The target is a YopX protein domain-containing protein from Eubacteriales.

Target sequence: MIKNGKYAYYKGNEYKFSRDADGNYIIITSDLKKTDCTFKDKYNTGVYSKLVNISDVDEIYRIATYGKVNEERVSIIKEKNGEYLVSTNDCKIGEKLKLDRVDKYAYEGWLNSNIVKLDEEKQVIK

Starting minibinder sequence: MLKIIGAEEIFRKGEDEYVVILSDGKRKFSKKITYGLYKILEPVVESPDFNPDEVKLEDYFDKDEIDNFHDLKEIR

Co-folded model of the target and the binder:
């Protein structure tokens, strides 16, 4: 649902384009209509992946999801149970929204989706 | 002495994970980092001008973290 990371087209469909833990390129989808027998659900989660070479995919781009909360812009990492996990590296925003500081720069916290107005940003990369 | 040589998003067990890639010149390690830190490191390591020797660990990690790096996973 929330799109974050790299995306690419493979045989006419858009997939999340990532790496596995071993550094191999993979395409990922939860949409069974975009899978075939070469895709695997390795963890029985309903999420399917396929090993690919970088030459197998077209038009790699980034999507980042942002949200607006009380006139402040934050990154949206993921969604769960009607909430968004948000992130900012701006300490004034983090403190204003009462987020937790999670490392040297980052503030994170779960916010109710009802108070967040989503937006997406697309950037084409090579 | 460990140097930052990369930062990556990986997909593990149905979720995004963000790592910094560290090297001592012979071995490589991955260390899990936050999304926020990944967004700071990504443009640095993806720059055509990226030079690991010019990037300081203390700009990205607190000193006590550097002295006690844990959860490093050796990688190839």
């Amino acid at each position: 649902m929330i799109k974050n990371g790299k995306y690419a087209y493979y045989k006419g469909n858009e997939y999340k384009f990532s790496r596995d833990a071993d550094g191999n390129y993979i395409i990922i989808t939860s949409d069974l209509k975009k899978t075939d027998c070469t895709f695997k659900d390795k963890y029985n989660t309903g999420v399917y992946s396929k090993l690919v070479n970088i030459s197998d995919v077209d038009e790699i781009y980034r999507i980042a999801t942002y949200g607006k909360v009380n006139e402040e812009r934050v990154s949206i990492i993921k969604e769960k149970n009607g909430e968004y996990l948000v992130s900012t590296n701006d300490c004034k925003i983090g403190e204003k929204l009462k987020l937790d500081r999670v490392d040297k720069y980052a503030y994170e916290g779960w916010l109710n989706s009802n108070i967040v107005k989503l937006d997406e940003e697309k950037q084409v990369i090579k | 002495m460990l140097k930052i040589i990369g930062a990556e998003e990986i997909f593990r067990k149905g979720e995004d994970e963000y790592v910094v890639i560290l090297s001592d010149g012979k071995r490589k390690f991955s260390k899990k980092i936050t999304y926020g830190l990944y967004k700071i490191l990504e443009p640095v390591v993806e720059s055509p001008d990226f030079n690991p020797d010019e990037v300081k660990l203390e700009d990205y990690f607190d000193k006590d973290e550097i002295d006690n790096f844990h959860d490093l996973k050796e990688i190839r």

All structures and binding effects described here are predicted by computation, not measured in a laboratory.

## Variant 1

Problem: In the binder, Glu8 forms a salt bridge with target Arg19, Tyr35 rests on target Ser75 and Ile77, and Asp62 grazes target Lys104. Does it attach better after changing glutamate 8 to tryptophan, tyrosine 35 to phenylalanine and aspartate 62 to glutamate?

Solution: Yes, it is predicted to attach better, and this becomes the parent sequence. Trp8 lies against target Arg19, Asp22 and Gly23, Phe35 keeps the same partners, and the longer Glu62 reaches target Arg101 to form a salt bridge. Both the broader packing and the new charge pair may help.

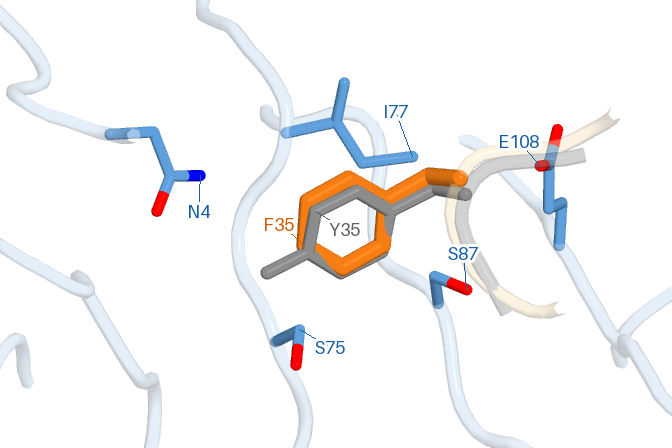
Tyrosine 35 to phenylalanine near target Ser75 and Ile77, with the old side chain gray, the new one orange and target residues blue. In every panel, a dashed line is a polar contact in that particular model; the discussion ignores those that don't recur across predictions.

## Variant 2

Problem: Binder Ile10 touches target Arg19, Asp20 and Ala21. Next along the first strand, Phe11 pairs its backbone with target Arg19 and sits on Ile26, Ile28 and Val47. Do isoleucine 10 to tyrosine and phenylalanine 11 to tryptophan make a better or worse binder?

Solution: A worse binder, as modelled. Tyr10 keeps only target Arg19, and Trp11 trades target Ile26 for Lys16 and Ser18. The larger rings probably fit poorly here.

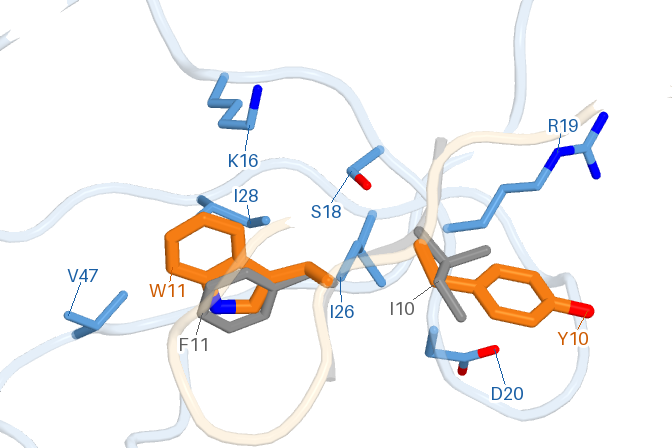
Isoleucine 10 to tyrosine and phenylalanine 11 to tryptophan, near target Arg19 and Ile28.

## Variant 3

Problem: Binder Phe11 covers the target's hydrophobic patch, while Phe61 brushes target Lys104. Would phenylalanine 11 to lysine and phenylalanine 61 to glutamate mature affinity?

Solution: No, predicted affinity erodes sharply. Lys11 keeps the backbone bond but touches only Ile28 of the target patch, and Glu61 sits near target Asp103. A charge on a greasy surface and repulsion between acids are both plausible costs.

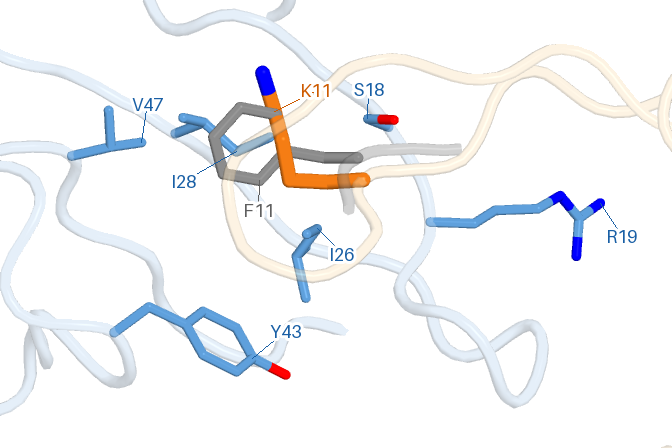
Phenylalanine 11 to lysine, near target Ile26, Ile28 and Val47.

## Variant 4

Problem: Binder Glu9 and Glu42 form salt bridges with target Lys16 and Arg62, respectively, and Phe11 occupies the patch. Say we change glutamate 9 to lysine, phenylalanine 11 to tyrosine and glutamate 42 to glutamine. Gain, loss or no real change?

Solution: A predicted loss. Both bridges disappear, Lys9 faces the like charge of target Lys16, and Tyr11 exchanges target Val47 for Tyr43. Poorer charge matching likely contributes.

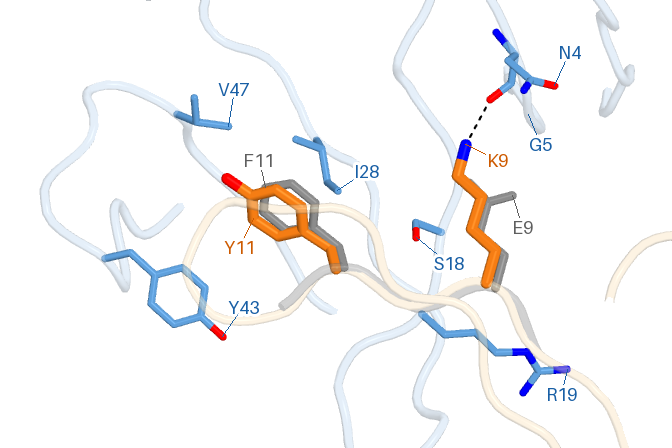
Glutamate 9 to lysine and phenylalanine 11 to tyrosine, near target Asn4, Ile28 and Tyr43.

## Variant 5

Problem: In a binder loop, Glu58 makes a backbone hydrogen bond with target Lys104, which Tyr60 and Phe61 only skim. What happens with glutamate 58 to arginine, tyrosine 60 to glutamine and phenylalanine 61 to isoleucine?

Solution: Computed binding decreases. Ile61 finds target Tyr105, but Arg58 has no lasting partner. Added positive charge may be unwelcome near the target loop bearing Arg101 and Lys104.

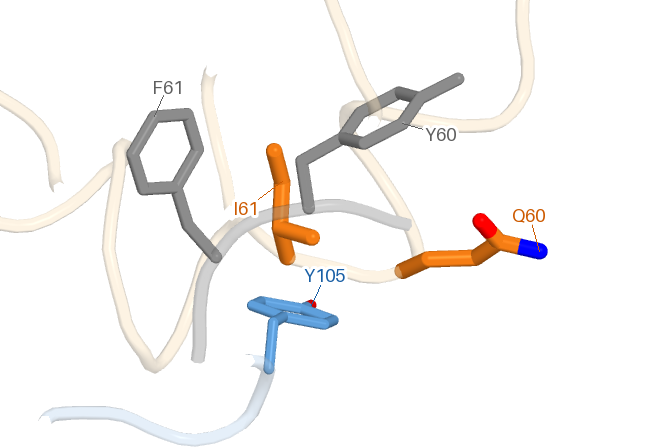
Tyrosine 60 to glutamine and phenylalanine 61 to isoleucine near target Tyr105, with the old binder overlaid on the new pose.

## Variant 6

Problem: Binder Phe11 sits on the patch, Gly14 grazes target Tyr43 and Thr45, and Glu62 pairs with target Arg101. Would a variant with phenylalanine 11 to methionine, glycine 14 to tyrosine and glutamate 62 to glutamine be preferred?

Solution: No, the parent sequence is predicted to bind better. Met11 still covers the patch, but Tyr14 finds no stable contact and Gln62 gives up the salt bridge. That loss, along with reduced packing by binder Ile10, may explain the decline.

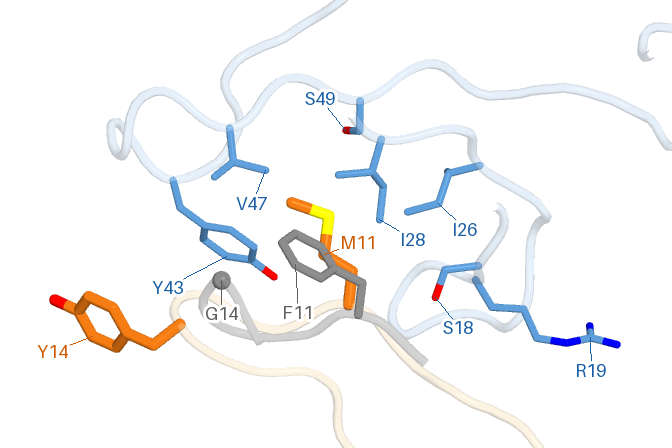
Phenylalanine 11 to methionine and glycine 14 to tyrosine, near target Ile26, Ile28 and Tyr43.

## Variant 7

Problem: Binder Ile10 spans target Arg19 to Ala21, Tyr18 brushes target Ile77, and Leu37 skims target Asp103 and Tyr105. Does attachment improve after isoleucine 10 to leucine, tyrosine 18 to phenylalanine and leucine 37 to alanine?

Solution: No, the variant is expected to attach less well. Leu10 retains only target Arg19, while Phe18 and Ala37 offer little contact. Isoleucine, which branches close to the backbone, may suit this strand better than leucine.

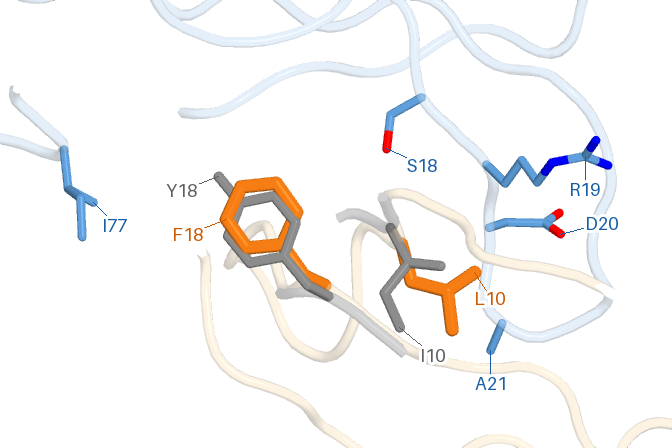
Isoleucine 10 to leucine and tyrosine 18 to phenylalanine, near target Arg19 and Ile77.

## Variant 8

Problem: Binder Ile10 lies along target Arg19 to Ala21, Phe11 covers the patch, and Glu15 pairs with target Lys78. Is the binder better or worse with isoleucine 10 to phenylalanine, phenylalanine 11 to tyrosine and glutamate 15 to asparagine?

Solution: Worse, by prediction. Phe10 keeps its partners, but Tyr11 swaps target Ile26 for Tyr43 and neutral Asn15 loses the salt bridge. Either of those changes could be responsible.

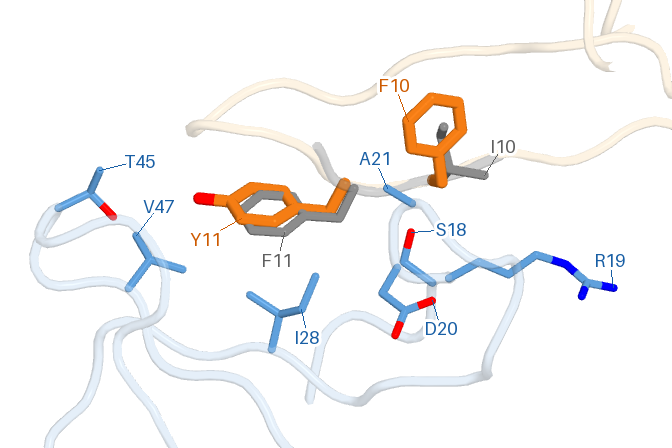
Isoleucine 10 to phenylalanine and phenylalanine 11 to tyrosine, near target Arg19, Ile28 and Val47.

## Variant 9

Problem: Binder Phe11 rests on the patch, while Thr34 touches target Val102 and hydrogen-bonds to Asp103. Would phenylalanine 11 to leucine and threonine 34 to serine count as affinity-maturing?

Solution: Yes, predicted affinity improves, and this becomes the parent sequence. Leu11 preserves the backbone pairing and the packing against target Ile26, Ile28 and Val47, and Ser34 keeps the hydrogen bond. Binder Tyr18, Leu37 and Ile75 now engage target Asn4, Tyr105 and Asp22, respectively. The smaller side chains may let the binder settle more snugly, though neither substitution can be credited alone.

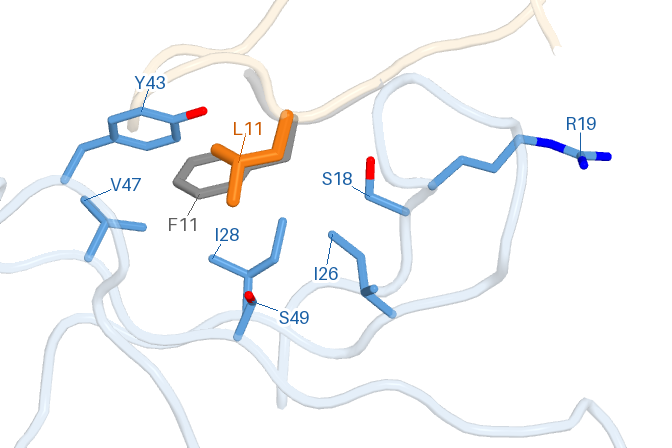
Phenylalanine 11 to leucine, near target Ile26, Ile28 and Val47.

## Variant 10

Problem: Binder Pro43 and Ile66 have no regular target partner, and Arg76 only grazes target Asp22. Do proline 43 to glycine, isoleucine 66 to valine and arginine 76 to lysine bring a gain, a loss or neither?

Solution: No real change is predicted, so the parent sequence stays. The new residues are just as uninvolved, which probably explains the result.

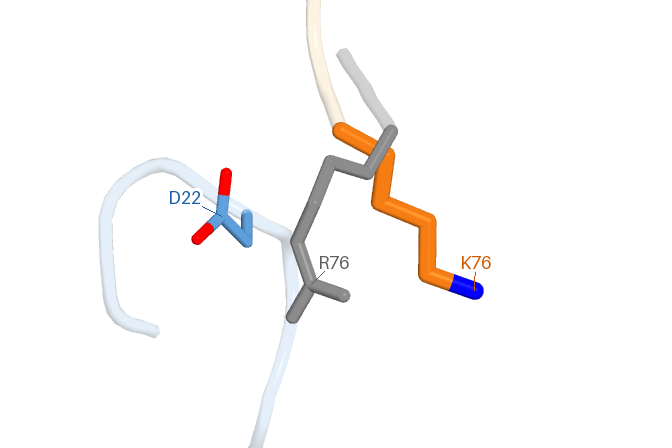
Arginine 76 to lysine, near target Asp22.

## Variant 11

Problem: Binder Trp8 covers target Arg19, Asp22 and Gly23. Binder Ile40 leans on target Tyr105, with which binder Asp59 makes a backbone hydrogen bond. What follows from tryptophan 8 to glutamate, isoleucine 40 to methionine and aspartate 59 to asparagine?

Solution: Modelled binding decreases. Met40 and Asn59 keep the old contacts, while Glu8 regains its salt bridge but leaves target Asp22 and Gly23. Together with variant 1, this suggests that a broad ring is worth more here than a charge pair.

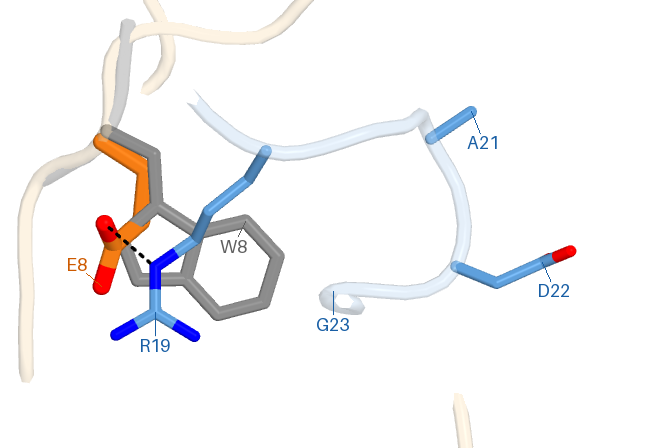
Tryptophan 8 to glutamate, near target Arg19, Asp22 and Gly23.

## Variant 12

Problem: Binder Leu2 makes no lasting target contact, and Arg12 brushes target Ala21. Would leucine 2 to tyrosine with arginine 12 to tyrosine be preferred over the parent sequence?

Solution: No, neither is predicted to bind better, and the parent sequence stays. Tyr2 finds no partner and Tyr12 only skims target Ala21 and Tyr43, so the rings likely bury little target surface.

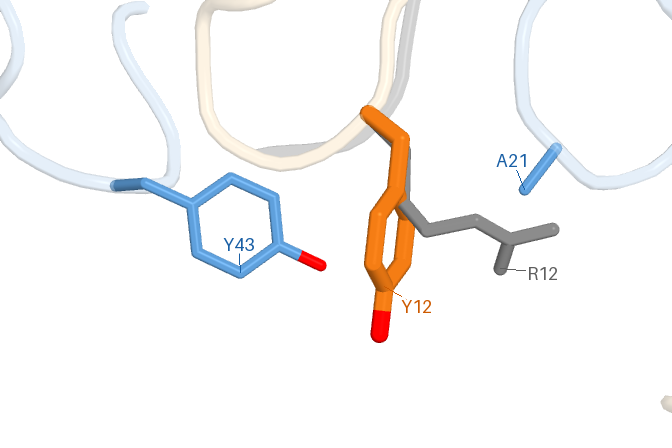
Arginine 12 to tyrosine, near target Ala21 and Tyr43.

## Variant 13

Problem: On the binder's first helix, Phe35 touches target Asn4, Ser75 and Ile77, Leu37 meets target Tyr105, and Glu42 bridges to target Lys6 and Arg62. Does it attach better after phenylalanine 35 to glutamate, leucine 37 to proline and glutamate 42 to lysine?

Solution: No, it is predicted to attach far less well. Glu35 keeps only target Ile77, Pro37 shifts to target Asp103 and Ala106, and Lys42 puts a positive charge beside target Arg62. Lost packing, repulsion and proline's tendency to disturb helices could all contribute.

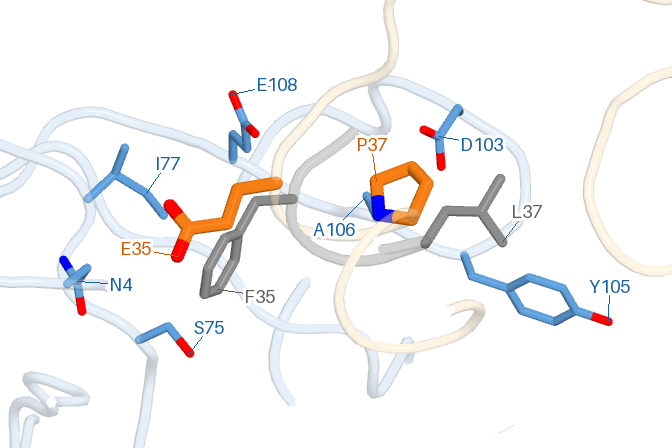
Phenylalanine 35 to glutamate and leucine 37 to proline, near target Ile77, Asp103 and Tyr105.

## Variant 14

Problem: Binder Asp16 forms a salt bridge with target Lys16, while binder Ile21 and Ile66 lack stable target contacts. Do aspartate 16 to threonine, isoleucine 21 to valine and isoleucine 66 to valine make a better or worse binder?

Solution: Neither; predicted binding stays comparable, and the substitutions are not kept. Thr16 loses the bridge, which seems dispensable, perhaps because binder Glu9 also pairs with target Lys16.

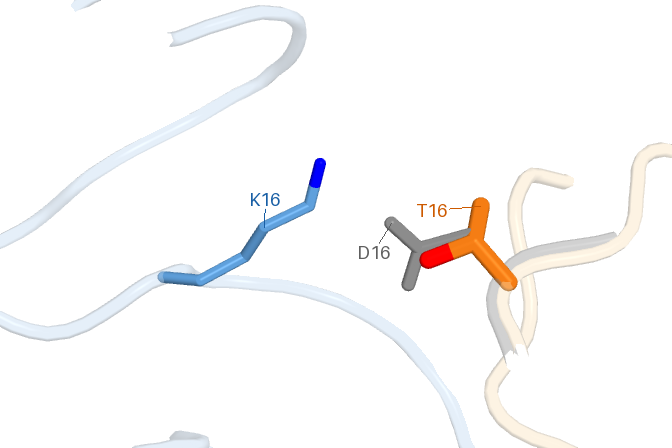
Aspartate 16 to threonine, near target Lys16.

## Variant 15

Problem: Binder Asp67 has no consistent target partner, and Arg76 lightly touches target Asp22. Would aspartate 67 to glutamate and arginine 76 to lysine mature affinity?

Solution: No, computed affinity stays flat, and the parent sequence remains. Both substitutions preserve charge and add no contacts, so the target probably sees little difference.

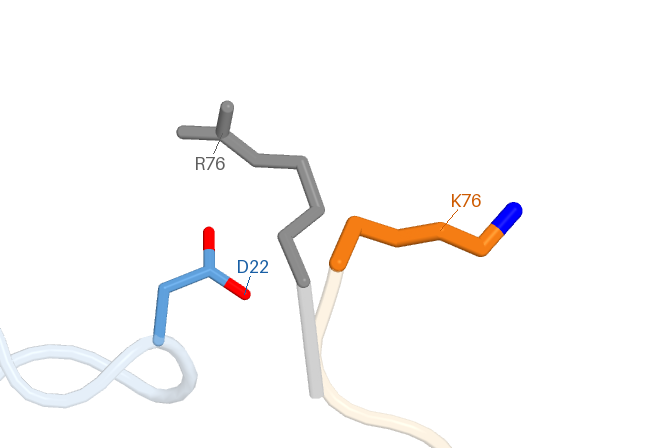
Arginine 76 to lysine, beside target Asp22.

## Variant 16

Problem: Binder Arg12 and Arg76 make glancing contact with target Ala21 and Asp22, respectively. Say we combine arginine 12 to tyrosine with arginine 76 to lysine. Gain, loss or no real change?

Solution: No real change in predicted binding, and neither is kept. Tyr12 grazes target Ala21 and Tyr43, and Lys76 holds no contact. Both positions appear peripheral.

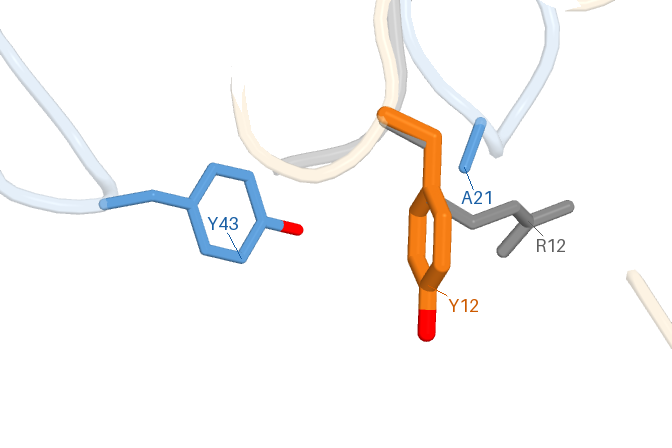
Arginine 12 to tyrosine, beside target Ala21 and Tyr43.

## What the predictions favor

The best design is variant 9, which has a confidently modelled interface and is predicted to bind far better than the start. It carries glutamate 8 to tryptophan, phenylalanine 11 to leucine, threonine 34 to serine, tyrosine 35 to phenylalanine and aspartate 62 to glutamate.

Final sequence: MLKIIGAWEILRKGEDEYVVILSDGKRKFSKKISFGLYKILEPVVESPDFNPDEVKLEDYFEKDEIDNFHDLKEIR

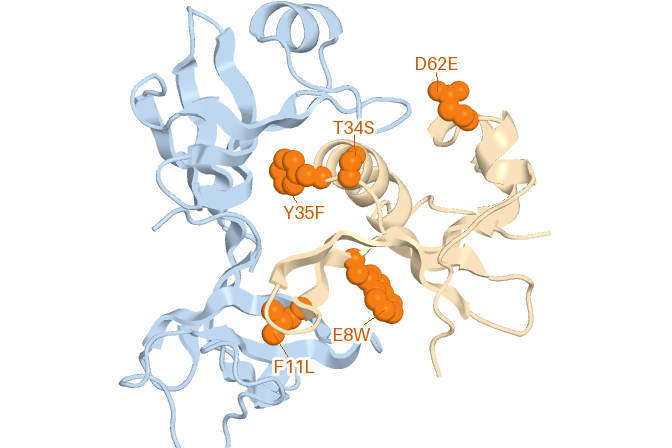
The final complex, with the target pale blue, the binder pale orange and side chains that differ from the start as orange spheres.

Every variant combines substitutions, so preferences at single positions are inferences. On the binder's first strand, the predictions favor a broad aromatic at 8, isoleucine at 10 and leucine at 11, whose backbone pairs with target Arg19 while its side chain covers Ile26, Ile28 and Val47. Around the first helix, they favor a small hydrogen-bonding residue at 34 for target Asp103, a nonpolar ring at 35 for target Ile77, and hydrophobic residues at 37 and 40 for target Tyr105.

Acids at binder positions 9, 15, 42 and 62 complement target Lys16, Lys78, Arg62 and Arg101, respectively. Positions 2, 12, 16, 21, 43, 66, 67 and 76 tolerate the substitutions tried, without predicted benefit. The predictions argue against neutralizing or reversing those four acids, placing rings at 10, using tryptophan or tyrosine at 11, putting charges at 11 or 35, and introducing proline at 37.